User: The target is dCTP deaminase from Thermoprotei.

Target sequence: MLSGKRIRELIQSGDLIVEPLSSECIRENGLDLRIGDEVAILLNNPKPLDPDEINSRELSEYYKIVRMGSSLVLQPYMKILVSTLEYIKLPHTIAALVELRSTFARLGLSIPPTIVDAGFKGQLTLEVHGGAFPVVLKRGMRFAHIVFMEVRGEPVPYKGKYQGQKGVTLPKPLKPS

Starting minibinder: GPRFEPVFSGDDDDDDSNVTYMFEIEDDPEDEAYLTREIEANPDLTPSQKQYALRILRYLAEQLQ

This is the structural model for those sequences.
Amino acid sequence: MLSGKRIRELIQSGDLIVEPLSSECIRENGLDLRIGDEVAILLNNPKPLDPDEINSRELSEYYKIVRMGSSLVLQPYMKILVSTLEYIKLPHTIAALVELRSTFARLGLSIPPTIVDAGFKGQLTLEVHGGAFPVVLKRGMRFAHIVFMEVRGEPVPYKGKYQGQKGVTLPKPLKPS
Amino acid sequence: GPRFEPVFSGDDDDDDSNVTYMFEIEDDPEDEAYLTREIEANPDLTPSQKQYALRILRYLAEQLQ
Repeated sequence: MLSGKRIRELIQSGDLIVEPLSSECIRENGLDLRIGDEVAILLNNPKPLDPDEINSRELSEYYKIVRMGSSLVLQPYMKILVSTLEYIKLPHTIAALVELRSTFARLGLSIPPTIVDAGFKGQLTLEVHGGAFPVVLKRGMRFAHIVFMEVRGEPVPYKGKYQGQKGVTLPKPLKPS
Repeated sequence: GPRFEPVFSGDDDDDDSNVTYMFEIEDDPEDEAYLTREIEANPDLTPSQKQYALRILRYLAEQLQ
């Protein structure tokens, strides 16, 4: 787990890219990430979706992408996708984990465990689950926390289908076309 | 400019938990007045959903002061 001083050094050298960066986002052992400009609302469609057969036309029956407002009221048990404000680029020697900031977790919100492979570049898409009562989310709010780890051994950089993603990125097929 | 956008995720129009309420609002009294009219005129909301959205709007506007 990298210290805030080491994170700052990597950003200053250009080995780690975080754009935009605000100095208050660099913490003792990680970096706060903010809610970005796009949200996807998951729709209640009873038609089963086959992950092997995903296409963009079918996805519009399950997701609605909207521009994030200044405020969004996350209803109980609702599920949304949010993009981060920050575009990140990890060097081939650094992987990461993302979690909610503790305030939001204690408000009953959750995200799945999120691994960011070494060499990944893009804005993150986070899967946010609502809690037991309505919670106000705000564009630009420090919402998540990313921690960085050095990869041991020979690097194998990320070559996956989400490389270079921007905004809220909807699921891509499990099988390459 | 100010914006109110309800997003319906389900078929039950009477269930507030199926509506995501999103607002673009700043510390400007005209924003609240404009959005009040937009919510009241919205053909896709039930009367109870309009009342709920108006309570949220008032809360958000008060927090900006």

Model: All structures here are computed, so every effect on binding is a prediction rather than a measurement.

User: What happens with S9→L/S17→L/E24→D in the binder?

Model: The modelled interface improves, and this mutant becomes the baseline. In the binder's loop, L9 keeps the backbone hydrogen bond to target N44 while shifting from L43 to M78, and L17 settles against target P76. On strand 2, D24 rests on target G69, giving up the glutamate's bonds to S70 and R139. The added nonpolar contact may outweigh that loss.

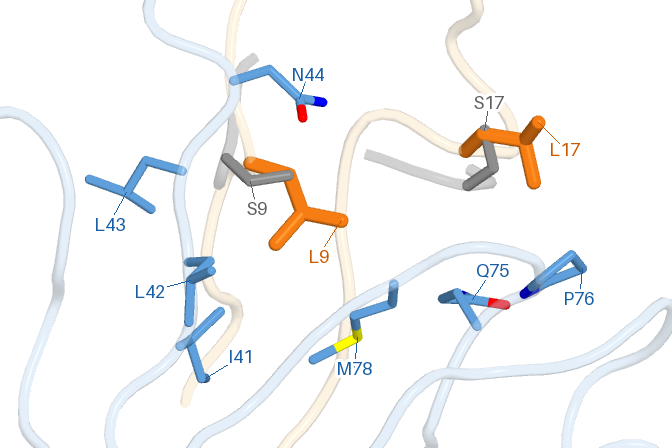
S9→L and S17→L near target N44, P76 and M78, with old side chains gray, new ones orange and target residues blue. The close-ups each come from a single predicted structure, whose polar contacts are dashed; the text goes by what most predictions agree on, which may be fewer bonds.

User: What about F8→K/D16→P/T20→V?

Model: These improve the modelled interface and are carried forward. Strand 2's T20 touched target M78 and hydrogen-bonded to the V73 backbone. Valine, similar in shape but nonpolar, trades that bond for packing on target I41 and L72, plausibly suiting this greasy patch. Binder positions 8 and 16 only graze the target, before and after.

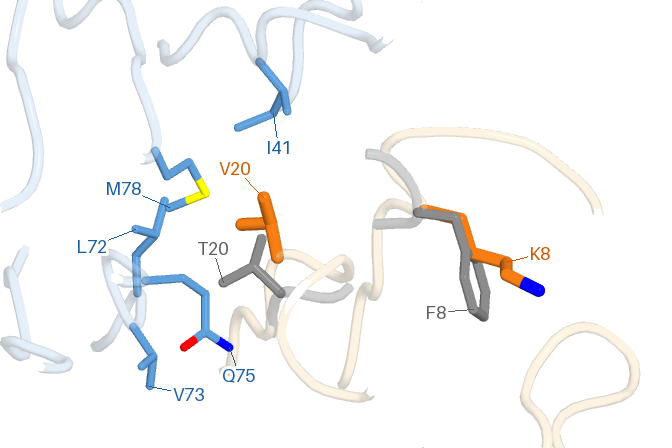
T20→V and F8→K with target I41, L72 and M78.

User: And V20→A/M22→I/E26→D?

Model: The modelled interface improves, giving a new baseline, though the contacts don't show why. A20 retains only target M78. I22 keeps target V66 and L72 but leaves methionine's contacts with R67 through G69, and binder position 26 has no steady contact either way. Isoleucine's preference for strands may help.

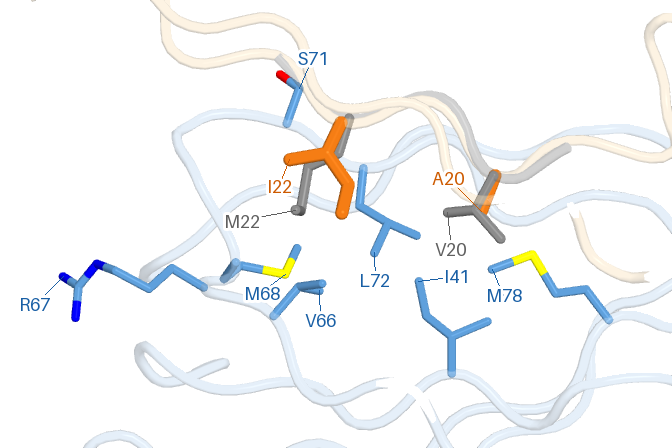
M22→I and V20→A with target V66, L72 and M78.

User: How does V7→P/L9→I/F23→L fare?

Model: The modelled interface deteriorates sharply, so the baseline stands. No reliable placement is predicted. In the baseline, V7 lies against target I41 and K64, L9 bonds to N44, and F23 pairs with the S70 and S71 backbone. Proline lacks a backbone NH and could disrupt binder strand 1, but its effect isn't isolated.

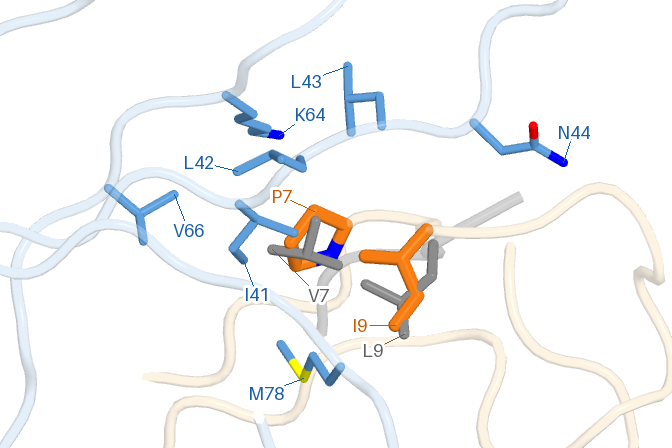
L9→I and V7→P with target I41, N44 and K64.

User: What does I22→V/F23→Y/I25→Y do?

Model: It leaves the modelled interface about the same and isn't kept. The smaller V22 only brushes target V66 and L72. Y23 preserves the bonds to target S70 and S71, and Y25 the bond to S70. These use the binder's backbone, which may explain why different side chains are tolerated.

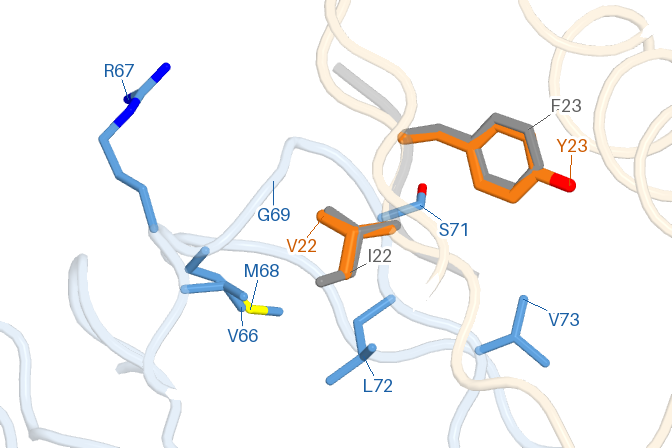
I22→V and F23→Y with target V66, S71 and L72.

User: And E5→K/I22→N/D24→L?

Model: The modelled interface deteriorates badly, with no dependable binding position, and the edits are dropped. E5 and I22 both lay against target V66, while D24 bonded to the S70 backbone. Asparagine brings a polar group to a nonpolar patch, and leucine's side chain cannot hydrogen-bond. Either could contribute, as could the charge reversal.

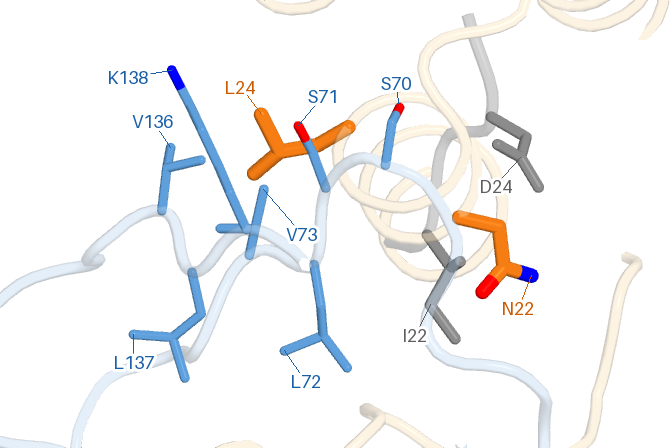
I22→N and D24→L overlaid on the baseline's pose, with target S70, S71 and L72.

User: What about Y21→I alone?

Model: With this edit the modelled interface deteriorates, so Y21 stays. Isoleucine on strand 2 keeps both the backbone bond and the packing with target V73, but binder I56 loses touch with that residue. The tyrosine ring may help seat helix 2 against the target.

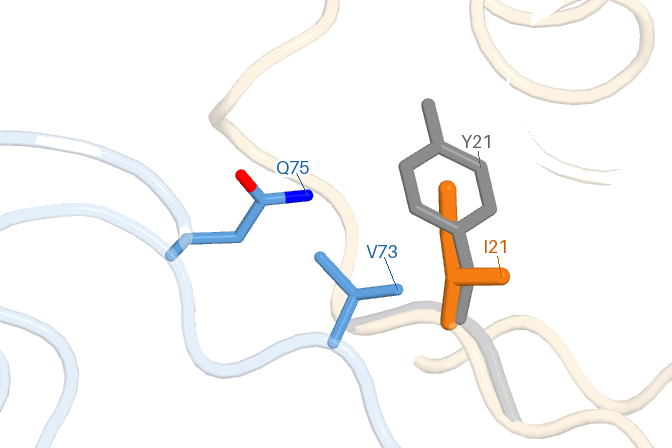
Y21→I beside target V73 and Q75.

User: And Y52→K?

Model: The modelled interface is essentially unchanged, as is the baseline. Y52, on helix 2, only skims target Q75 and P134 here, and lysine skims Q75, so there seems little to lose. Elsewhere, binder R3 gains contact with target R67 and M68, while L9 leaves M78.

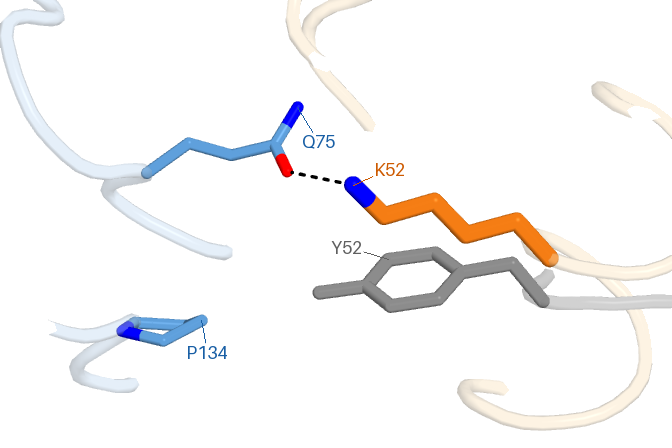
Y52→K near target Q75 and P134.

User: What comes of L17→M/Y21→L/I22→M?

Model: The modelled interface holds steady, and these aren't adopted. M17 adds target P134 to leucine's contacts with Q75 and P76. L21 holds target V73, though binder I56 loses it. M22 keeps target L72 and swaps V66 for M68 and G69. Gains and losses may cancel.

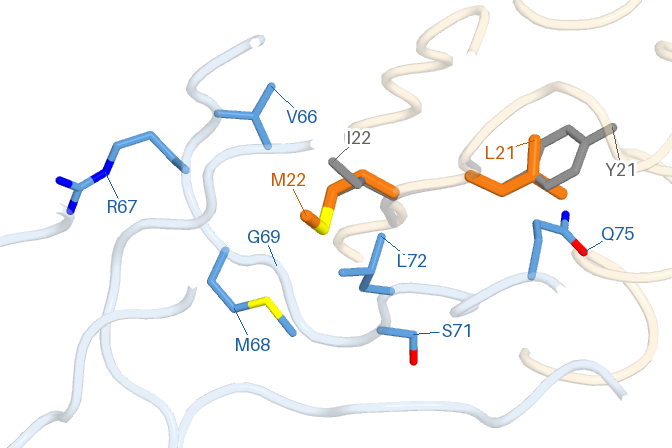
I22→M and Y21→L with target V66, M68, G69 and L72.

User: What about G10→D?

Model: The modelled interface improves, and D10 joins the baseline. This loop position barely reaches target N44 with either residue. Binder R3 gains contacts with target R67 and M68, but those also appeared in mutants that made no difference. Replacing glycine might stiffen the loop; the contacts leave the cause open.

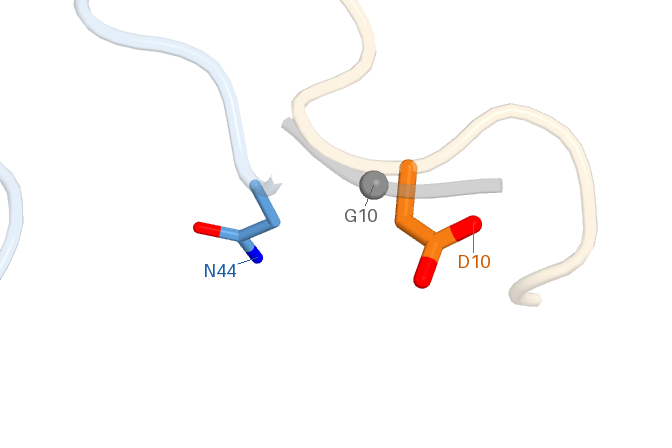
G10→D beside target N44.

User: And R3→L/I22→V/D24→E?

Model: Here the modelled interface deteriorates, and the baseline is retained. R3, on strand 1, bonded to the backbone of target R67 and M68 despite nearby positive charge, whereas leucine makes no lasting contact. V22 loses target V66. D24 in this baseline forms salt bridges with target R67 and R139, and glutamate keeps only the latter. Any of these losses could matter.

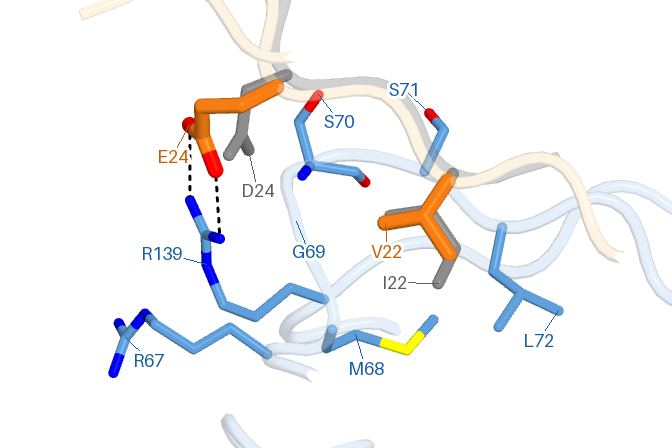
I22→V and D24→E with target R67, L72 and R139.

User: How about I22→W/Y52→E/I56→T?

Model: A large deterioration of the modelled interface rules these out. W22 adds contact with target I41 and a bond to the R67 backbone, but binder R3 loses its hold there. E52 lacks the hydrogen bond that Y52 now makes to target Q75, and T56 scarcely reaches V73. Crowding by tryptophan or a loosened helix 2 could be responsible.

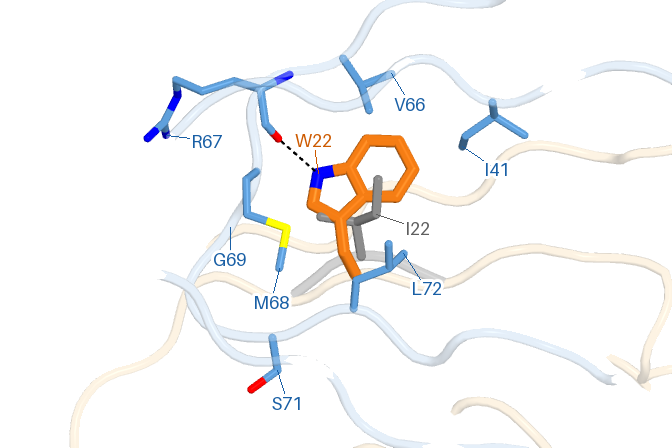
I22→W with target I41, V66, R67 and L72.

User: What happens with E5→A/Y21→N/D24→Y?

Model: The modelled interface deteriorates severely, leaving no trustworthy placement, and nothing is kept. The edits shorten the side chain lying on target V66, put a small polar residue beside V73, and remove the charge paired with R67 and R139. Their separate costs are unknown.

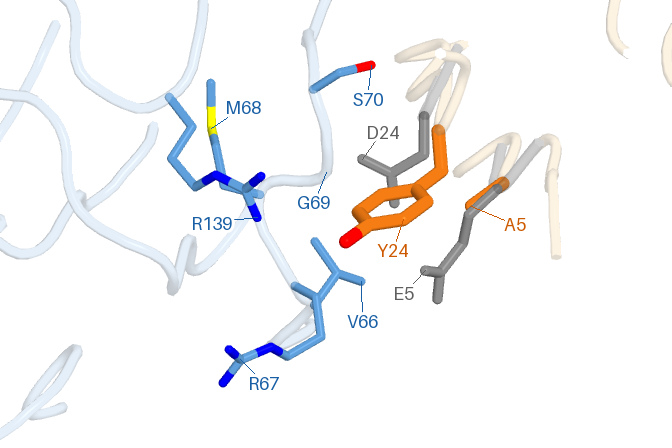
D24→Y and E5→A with target V66, R67 and R139.

User: And Y21→K/I25→L/L60→F?

Model: This mutant is discarded because the modelled interface deteriorates greatly. Its position on the target is uncertain. Y21 packed against target V73, I25 bonded to S70 through its backbone, and L60 on helix 2 touched S71. A charge beside V73 or extra bulk at S71 may fit poorly.

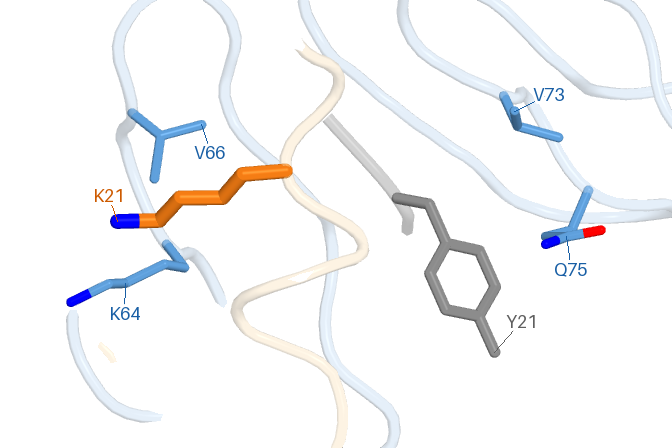
Y21→K superimposed on the baseline's pose, with target V73 and Q75.

User: What about L17→F/A20→V/Y52→N?

Model: The modelled interface deteriorates steeply, so the baseline remains. F17 sits more firmly on target Q75, P76 and P134, and V20 adds L72. However, N52 loses the bond to target Q75, and binder Y21 stops packing on V73. Valine at 20 was part of an earlier gain, so it isn't an obvious culprit.

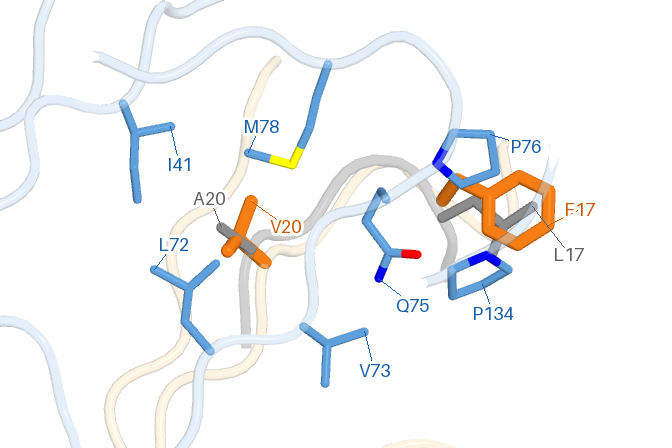
A20→V and L17→F with target L72, Q75, P76 and P134.

User: And V7→F alone?

Model: That edit makes the modelled interface deteriorate heavily, and V7 stays. Phenylalanine keeps target I41 and K64 and adds V66, while binder R3 loses its packing on R67 and its bond to M68. The ring is probably too bulky and displaces strand 1.

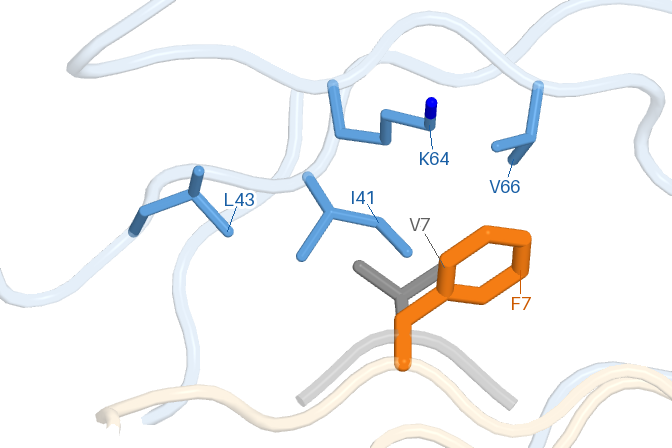
V7→F with target I41, K64 and V66.

User: What does A20→S/D24→N/I56→M do?

Model: The modelled interface deteriorates substantially, and the edits are left out. S20 still touches target I41 and M78, but brings a hydroxyl to nonpolar neighbours. Uncharged N24 keeps the bond to target S70 without the salt bridges to R67 and R139. M56 hardly meets target V73. All three may contribute.

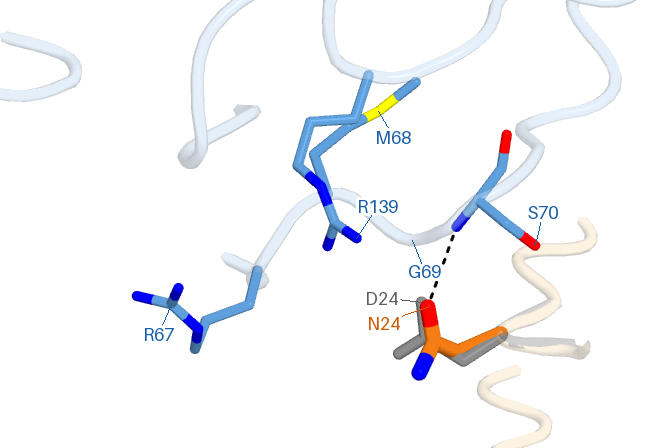
D24→N with target R67, S70 and R139.

User: Which design is best overall?

Model: The baseline reached with G10→D, whose modelled interface is confidently predicted and greatly improved over the start.

Final sequence: GPRFEPVKLDDDDDDPLNVAYIFDIDDDPEDEAYLTREIEANPDLTPSQKQYALRILRYLAEQLQ

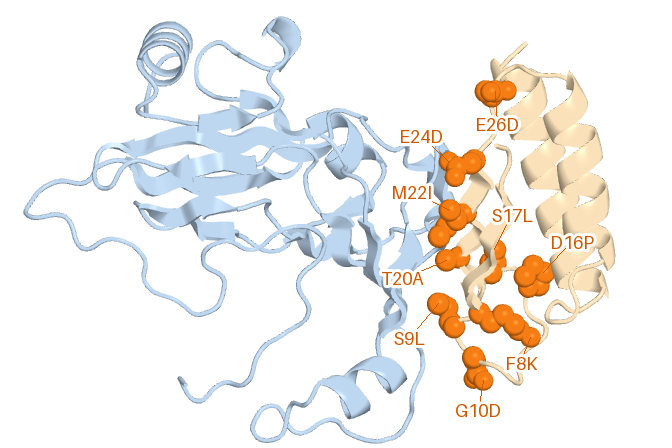
The final complex, with the target pale blue, the binder pale orange and side chains that differ from the start as orange spheres.

User: What does this target want from a binder?

Model: The predictions favor a strand that pairs with the target's backbone, with binder positions 21, 23 and 25 bonding to V73, S71 and S70, and position 9 anchoring the loop at N44.

Modest nonpolar side chains suit the target's I41, V66, L72 and M78 patch: valine at binder position 7, leucine at 9, alanine at 20 and isoleucine at 22. Tyrosine at 21 and isoleucine at 56 cover target V73, and leucine at 60 meets S71. Around the edge, aspartate at 24 pairs with target R67 and R139, arginine at 3 bonds to the R67 and M68 backbone, and tyrosine at 52 reaches Q75.

The clearest edits to avoid are V7→F and Y21→I, each unfavorable alone. On weaker evidence from combined edits, the predictions also disfavor proline at 7, serine at 20, asparagine or lysine at 21, asparagine or tryptophan at 22, and losing the negative charge at 24.